Q: The target is a glyoxalase/bleomycin resistance/extradiol dioxygenase family protein.

Target sequence: MNIAHVALWTRSLDAQVQFWETVFGGRSNDRYVSKNRPGFKSHFITLDDGPTIELMTLPGLPSAPSHPEFVGWAHIAINVGSKAQVDSMAAQAQASGSLLSAPRMTGDGFYEAVIADPDGNRIELVGA

Starting nanobody, numbered sequentially along the chain: EVQLVESGGGLVQAGGSLRLSCVASGIDVKKRRLAWYRQPPGNERDWVATITQLFPLPADSVKGRFTVSRDNAKNTLYLQMNSLEPEDTATYYCWDNETDIWGQGTLVTVSS

The two are predicted to dock like this:
Amino acid sequence: MNIAHVALWTRSLDAQVQFWETVFGGRSNDRYVSKNRPGFKSHFITLDDGPTIELMTLPGLPSAPSHPEFVGWAHIAINVGSKAQVDSMAAQAQASGSLLSAPRMTGDGFYEAVIADPDGNRIELVGA
Amino acid sequence: EVQLVESGGGLVQAGGSLRLSCVASGIDVKKRRLAWYRQPPGNERDWVATITQLFPLPADSVKGRFTVSRDNAKNTLYLQMNSLEPEDTATYYCWDNETDIWGQGTLVTVSS
Repeated sequence: MNIAHVALWTRSLDAQVQFWETVFGGRSNDRYVSKNRPGFKSHFITLDDGPTIELMTLPGLPSAPSHPEFVGWAHIAINVGSKAQVDSMAAQAQASGSLLSAPRMTGDGFYEAVIADPDGNRIELVGA
Repeated sequence: EVQLVESGGGLVQAGGSLRLSCVASGIDVKKRRLAWYRQPPGNERDWVATITQLFPLPADSVKGRFTVSRDNAKNTLYLQMNSLEPEDTATYYCWDNETDIWGQGTLVTVSS
């Protein structure tokens, strides 16, 4: 078994698509506009490996809870291939202002940094 | 009640600059995800730039020419538009992500 895709609700579909393309080198398909759910729009972002990322919008989406930790899916972690790549992407994120946690070795042996997407979702960048 | 009021639109020649303002009430701009959109005549609304609590993100189509920023003391969102082209002609709107509230818009006309 493997994960086919993970999905994200957003009101900022264009900003999210551009973020995934620019930060992760993702490749987006053409925008899907649903005929069965008026105002539903989506993109699938393909990365070099792993599941695809589905970005979805719908009119009237409620805002996320304000507390950063709540019951549910917490974050995604993207293996970017190496410690050097974690450092490079973290430096770019710091320059753009999206870096939440600088690269460090975790207690369980992973080298990682944390960035924010345009909706404030946490994405872990993991090397190795 | 949340209100967003755009201003600063007008007629400008190609190559010129304008700064748009969006004065907010009922929200604190430093705590919000805010954006600029534009609607060219007869066309759909296009994303121009977003500013989150952490960082600005201009659309690739305007990157290097447009800068989104805010003044927390004045509770105001700005769009600095440089090197304007006739294709930038549109009504410009500010938008608050969390409330899904739009301003009334300000018209920008870029003549060749």

Every structure and every gain, loss or tie discussed here is a computational estimate, not a measurement.

What does L54S+P56M+W95E do in round 1?

A: Predicted binding is greatly reduced, and the starting nanobody remains the working design. In CDR2, L54 only grazes target G97, L100 and A116, and P56 grazes target S96. In CDR3, W95 rests against target R11. The variant has no reliable pose, so its contacts are unknown and no single mutation can be blamed.

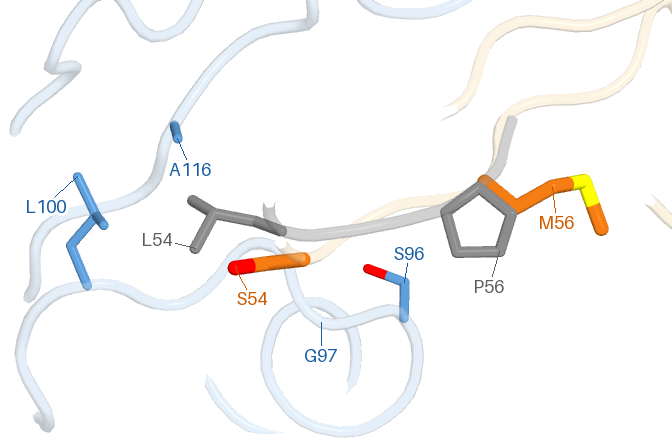
L54S+P56M laid onto the earlier pose near target S96, G97, L100 and A116, with old side chains gray, new ones orange and target residues blue. Dashes in these pictures mark polar contacts in a single prediction; some don't hold up in repeat predictions, and the text doesn't count them.

Q: Round 2 brings R33N+L54Y+F55W. How does it fare?

A: It is predicted to improve binding and becomes the working design. In CDR1, R33 bonded to the backbone of target D119, and N33 also hydrogen-bonds to that residue. Unlike the leucine, Y54 settles against target S98, A116, D119 and G120, while its backbone bonds to S96.

F55 lay against target G97, S98 and D117. W55 reaches a broader patch, including F19, V23, A93 and P118, and hydrogen-bonds to S98 and the A116 backbone. Larger aromatic side chains plausibly fill this partly hydrophobic surface better, though the mutations share the credit. Elsewhere, binder Y37, T50 and T52 gain contacts, while D60 and W95 lose theirs.

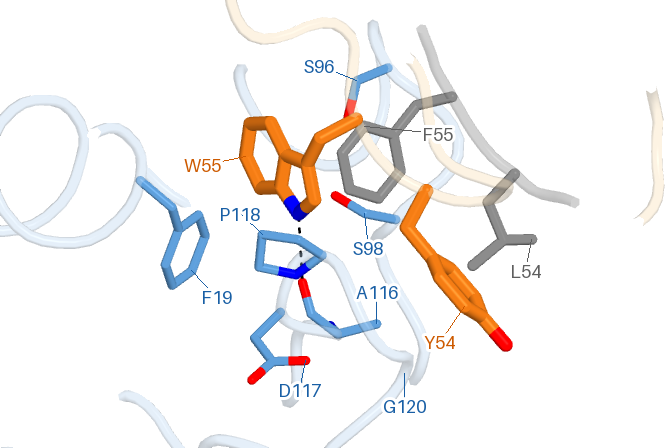
F55W and L54Y with target F19, S96, S98, A116, D117, P118 and G120.

Q: What about Y54S in round 3?

A: Predicted affinity is much lower, and Y54 stays. No dependable pose emerges. Serine keeps a hydroxyl but lacks the ring, which suggests that the tyrosine's broad contact with target S98, A116, D119 and G120 matters.

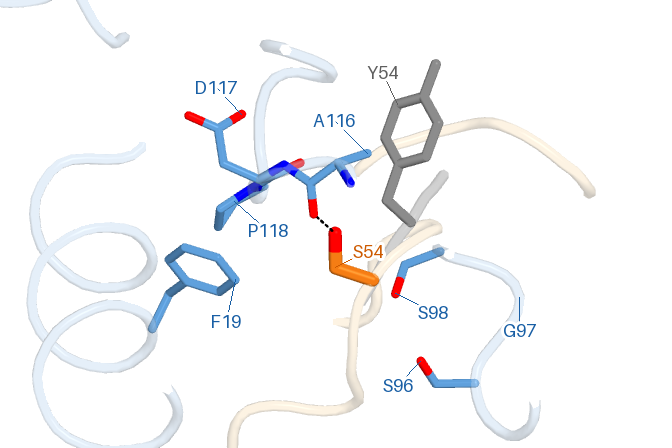
Y54S near target F19, S96, S98, A116 and P118.

Q: And N33H+Q53K+Y54L in round 4?

A: Predicted binding is about unchanged, so the working design stands. H33 trades the bond to target D119 for bonds to S12 and the P118 backbone. Neither Q53 nor K53 holds a steady contact, and L54 only brushes the target where tyrosine lay snugly. Binder D60 regains target Q18, while Y37, T50 and T52 lose contacts. Gains may offset losses, but the effects cannot be separated.

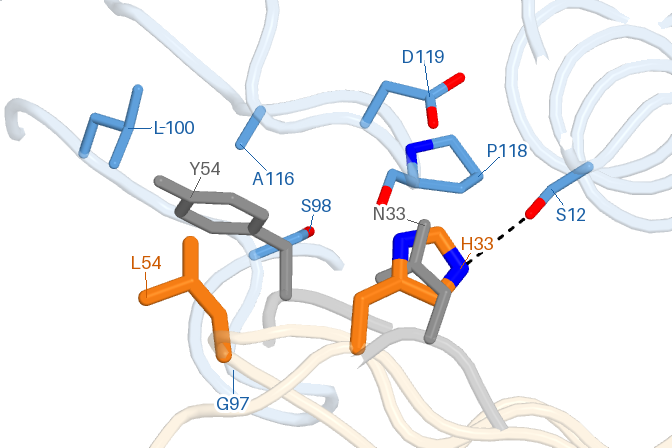
Y54L and N33H with target S12, G97, L100, A116, P118 and D119.

Q: Round 5 is P58S, in CDR2. What happens?

A: It is predicted to be helpful and is carried forward. The local contacts do not explain why: proline's backbone bonded to target Q18, which serine hardly reaches. Elsewhere, framework K63 gains a hydrogen bond to target T22, and W55 loses touch with target Q92. Removing proline's constraint may let the neighboring chain settle differently.

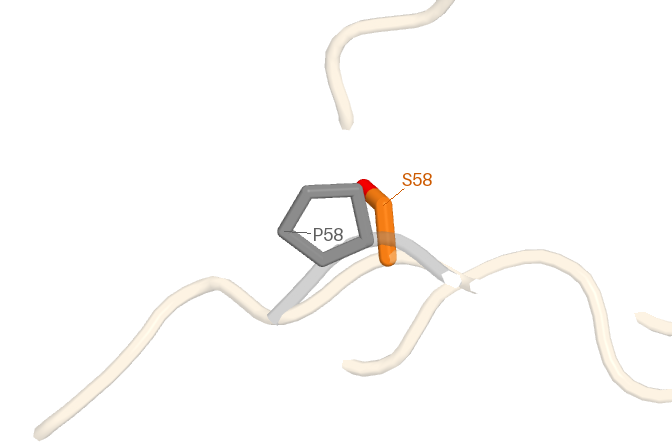
P58S, with no target residue close enough to be drawn.

Q: How does T52W do in round 6?

A: It scores far below the working design, which keeps T52. This CDR2 threonine sits against target P118 and hydrogen-bonds to its backbone. Tryptophan touches S12, A15 and P118 but loses that bond. Binder N33 also lets go of target D119, and W47 and T50 leave target A15. Despite some added contacts at Y54 and W55, the bulky ring seems to disturb its neighbors.

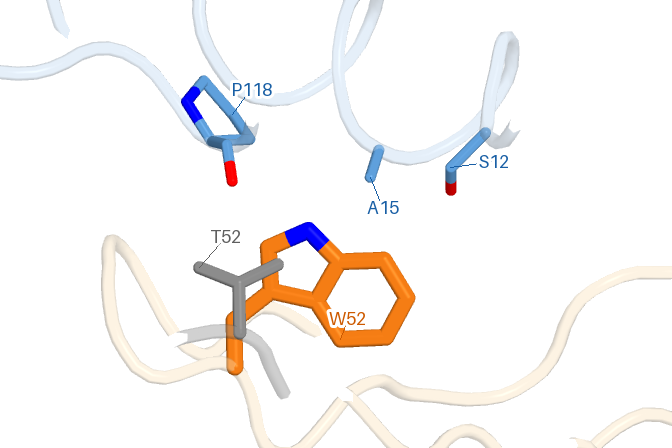
T52W with target S12, A15 and P118.

Q: What comes of D28T+N97E+E98K in round 7?

A: The set is predicted to be harmless, but offers no gain and is not kept. Binder position 28 has no steady contact either way. In CDR3, E97 retains asparagine's hydrogen bond to target S12 and adds a salt bridge with R11, though its charge lies near the similarly negative D119. K98 only skims target R11, where glutamate rested, and binder N33 loses its D119 bond. These effects may cancel.

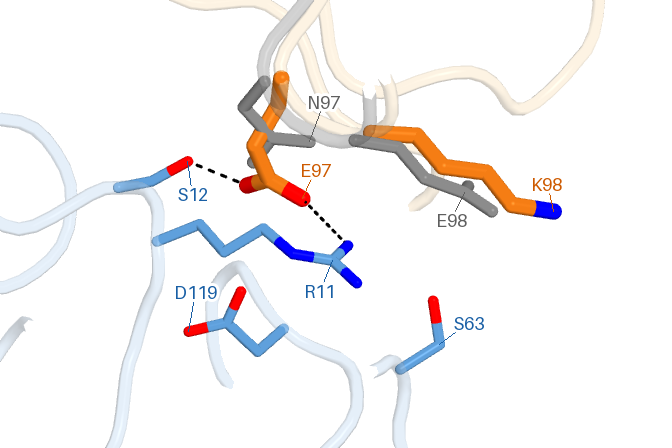
N97E and E98K with target R11, S12, S63 and D119.

Q: And S58T in round 8?

A: Predicted binding is essentially unchanged, and S58 stays. Both side chains make only glancing contact with target Q18, so the added methyl group apparently has little to act on.

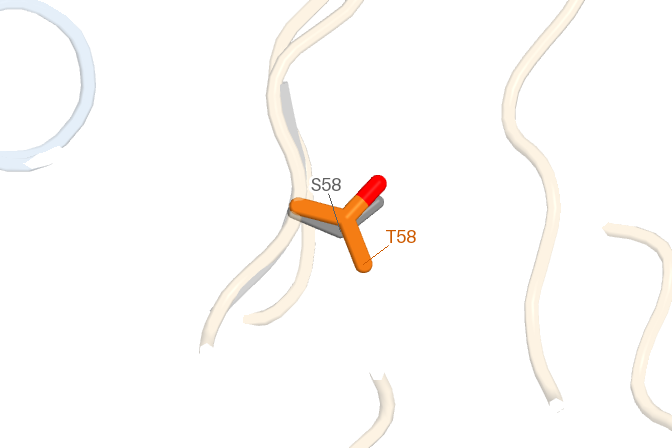
S58T, with no target residue near enough to show.

Q: Round 9 combines Y54P+S58N+N97D. What is the result?

A: The combination is predicted to impair binding severely and is dropped. Without a trustworthy pose, the new contacts are unknown. Proline removes the ring that lay against target S98 and A116 and restricts a backbone that bonded to S96. That makes it a plausible cause, but the other mutations are not isolated here.

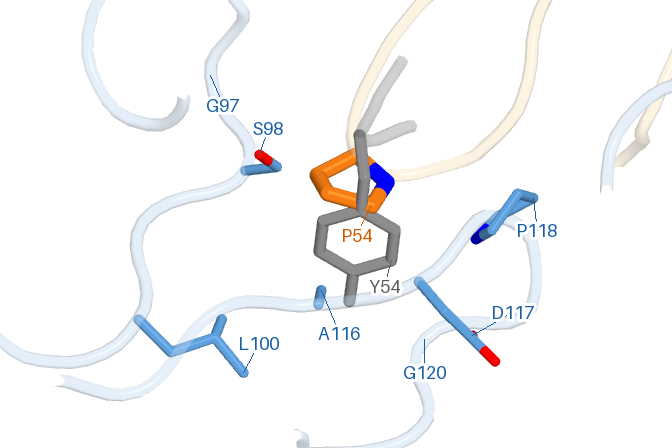
Y54P near target G97, S98, L100, A116 and G120.

Q: What does Y54L do alone in round 10?

A: Predicted affinity is far lower, no pose is convincing, and tyrosine is retained. Leucine is hydrophobic but lacks the flat ring that spanned target S98, A116, D119 and G120. It was tolerated in round 4, so its cost seems to depend on the surrounding sequence.

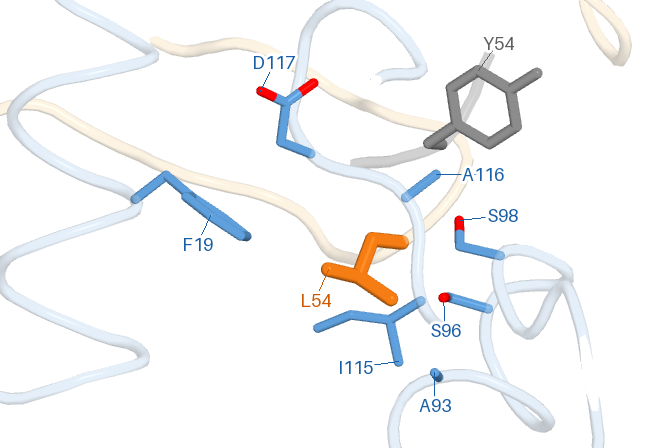
Y54L near target F19, A93, S96, S98 and A116.

Q: And N97D alone in round 11?

A: Predicted binding is improved, and D97 joins the working design. Aspartate keeps asparagine's contact with target R11 and hydrogen bond to S12, and adds a salt bridge with R11. That attraction in a side chain of similar size appears to outweigh the nearby negative charge of target D119. Binder N33 also gains a bond to target S12, and W55 regains Q92. The loss in round 9 therefore probably came from the other mutations.

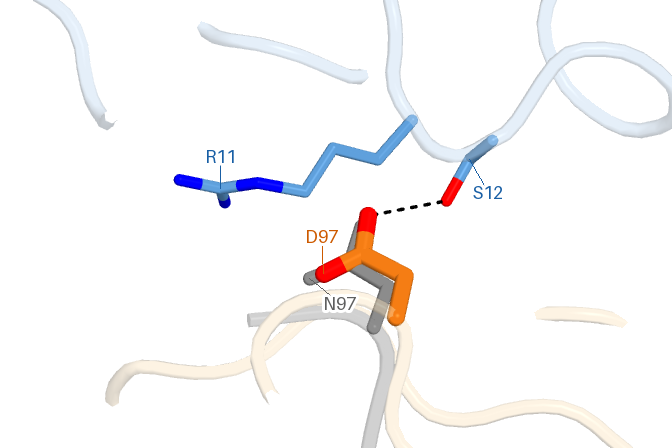
N97D with target R11 and S12.

Q: Round 12 tries Y54H+W55T+D97K. How does that go?

A: It scores well below the working design, by a wide margin, and is set aside. The variant cannot be placed with confidence. Both CDR2 aromatics give way to smaller side chains, and a positive charge replaces the salt-bridge partner of target R11. Any of these could contribute.

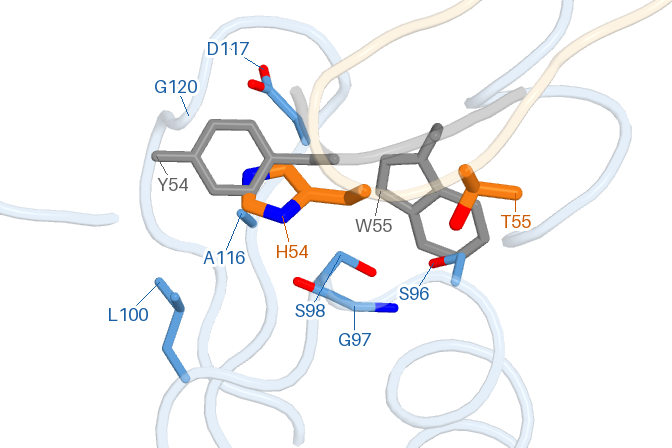
W55T and Y54H laid onto the earlier pose near target S96, S98, A116 and D117.

Q: What about N33V in round 13?

A: It is predicted to be very harmful, so N33 remains. Asparagine hydrogen-bonds to target S12 and D119, whereas valine has no polar side-chain group and merely grazes S12. Binder Y54 also loses target D119, and W55 loses Q92. This spot seems to need a hydrogen-bonding side chain.

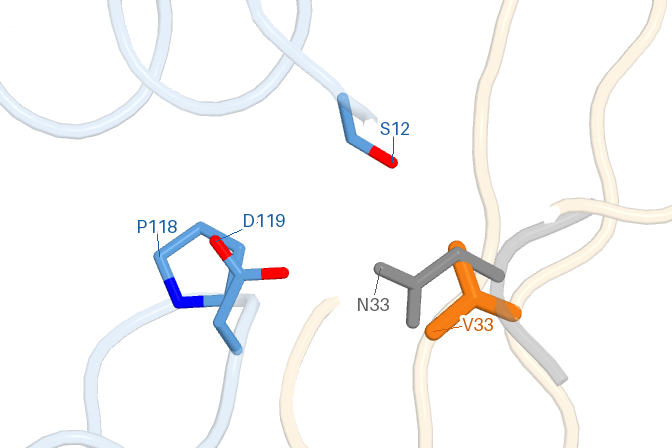
N33V with target S12, P118 and D119.

Q: Round 14 applies Y54L with D97 now present. What happens?

A: Predicted binding is sharply reduced, and Y54 stays. This time there is a pose: leucine only brushes target G97, L100 and A116, giving up the tyrosine's close fit and backbone bond to S96. Binder N33 shifts from target D119 to the P118 backbone, T52 loses its hydrogen bond, and W55 leaves V23 while gaining G97 and A116. The tyrosine may help position its neighbors.

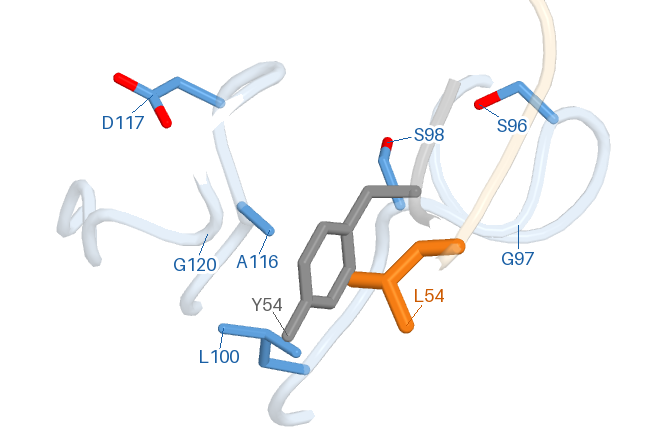
Y54L with target S96, G97, S98, L100, A116 and G120.

Q: How does D97L fare in round 15?

A: Predicted affinity is much lower, and D97 is kept. Leucine still lies against target R11 and S12, but forms neither the salt bridge nor the hydrogen bond, and binder N33 loses its S12 bond too. Simply covering this polar patch appears insufficient.

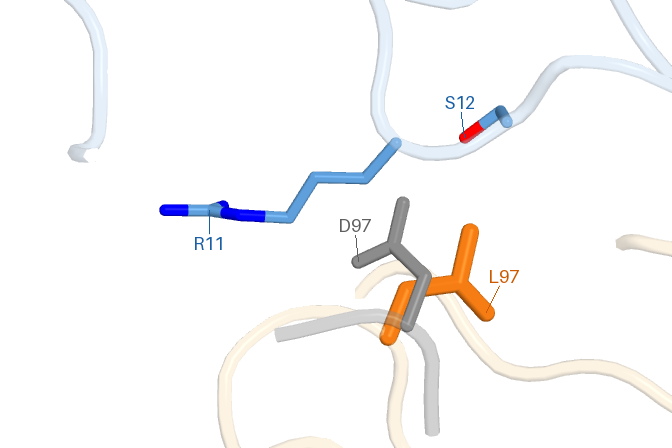
D97L with target R11 and S12.

Q: And S58R in round 16?

A: It is predicted to be harmless, with no advantage that would displace S58. Like serine, arginine scarcely meets target Q18. The position seems peripheral enough to accept a long, charged side chain.

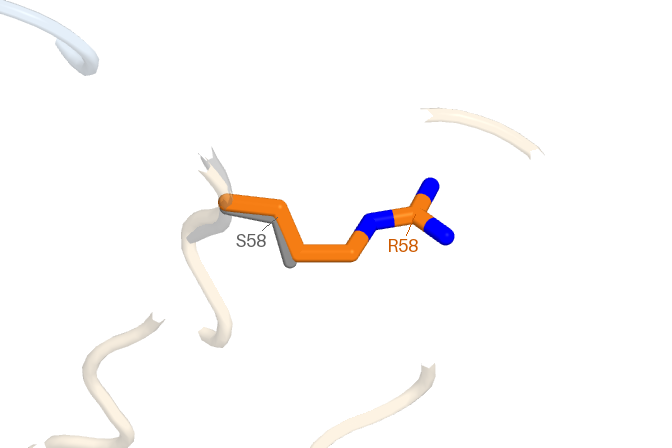
S58R, with no target residue within drawing range.

Q: Round 17 is W55F+D97Q+E98Q. What is the outcome?

A: It is predicted to impair binding strongly and is not adopted. F55 still meets target F19, S98, D117 and P118, but loses tryptophan's hydrogen bonds and its reach to V23, Q92, A93 and S96. Q97 bonds to target S12 and D119 but forms no salt bridge, and Q98 makes a backbone bond to R11. Binder N33 loses its S12 and D119 bonds, moving to the P118 backbone, which T52 releases. The smaller ring and the missing charge at 97 are both plausible causes.

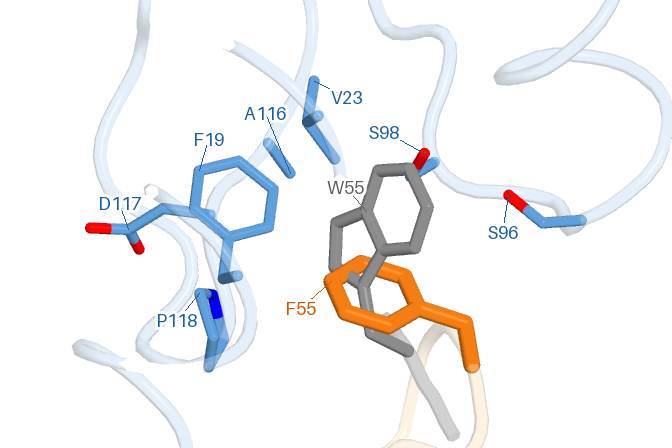
W55F with target F19, V23, S96, S98, D117 and P118.

Q: What does N33K+Y54R+L57E do in round 18?

A: Predicted binding is drastically reduced, leaving the working design as it is. No credible pose is found. Charges replace the hydrogen-bonding N33, the aromatic Y54 and the CDR2 leucine that nestles against target A15, Q18, F19 and P118. Glutamate would probably suit that largely nonpolar patch poorly, though its share of the loss is unknown.

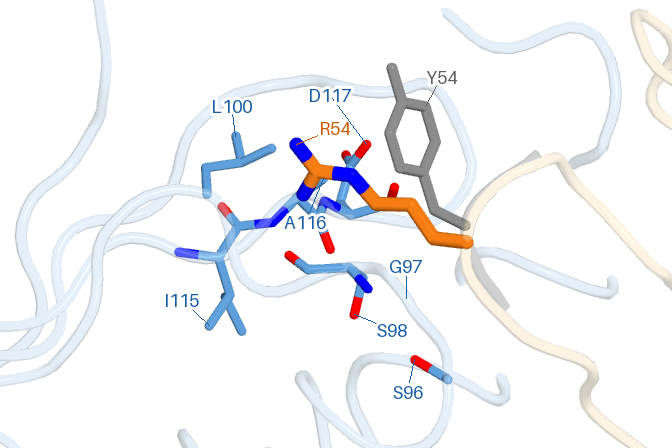
Y54R laid onto the earlier pose near target S96, S98, L100 and A116.

Q: And K30S+S58P+E98A in round 19?

A: Predicted binding is about the same, and the mutations are not kept. Binder position 30 has no steady contact before or after, and A98 only skims target R11, where glutamate rested. P58 barely reaches target Q18, and binder K63 loses its bond to T22. The contacts do not explain why proline is tolerated here when replacing it helped in round 5.

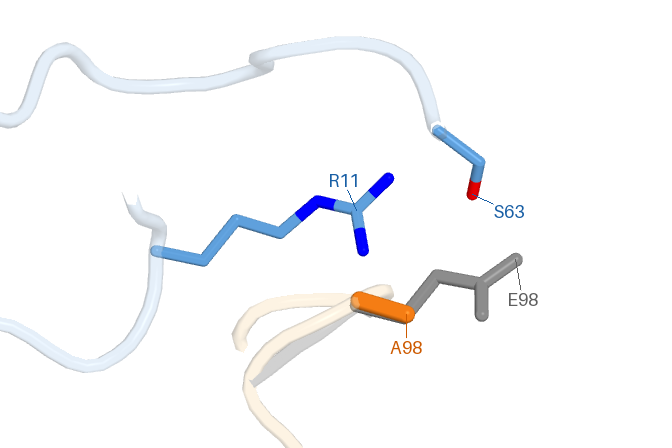
E98A with target R11 and S63.

Q: Which design is best overall?

A: The working design from round 11, carrying R33N+L54Y+F55W+P58S+N97D. It scores far above the start, and its modelled interface is confident.

Final sequence: EVQLVESGGGLVQAGGSLRLSCVASGIDVKKRNLAWYRQPPGNERDWVATITQYWPLSADSVKGRFTVSRDNAKNTLYLQMNSLEPEDTATYYCWDDETDIWGQGTLVTVSS

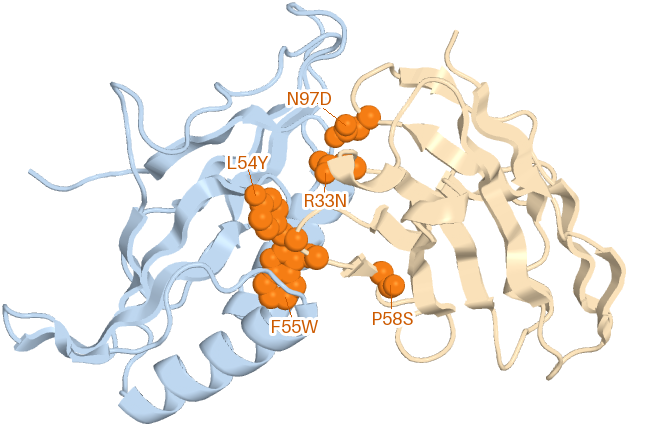
The whole final complex, with the target pale blue, the binder pale orange and side chains that differ from the start as orange spheres.

Q: What does this target want from a binder?

A: The predictions favor large aromatics in CDR2: tyrosine at 54 against target S98, A116, D119 and G120, and tryptophan at 55 across the patch around F19, V23 and P118. Tyrosine is supported by single mutations, while tryptophan is only ever changed in combination. Beside them, a small polar T52 bonds to the target's P118 backbone, and hydrophobic L57 covers A15 and F19.

At the target's polar patch, they favor aspartate at 97 to pair with R11 and S12, and a hydrogen-bonding residue such as asparagine at 33 for S12 and D119. Framework Y37, W47, D60 and K63, together with T50, line the target helix from D14 to T22. Binder positions 28, 30, 53, 58 and 98 appear more forgiving, with serine a favored choice at 58.

The predictions argue against giving up the tyrosine at 54, adding bulk at 52, and placing nonpolar side chains at 33 or 97.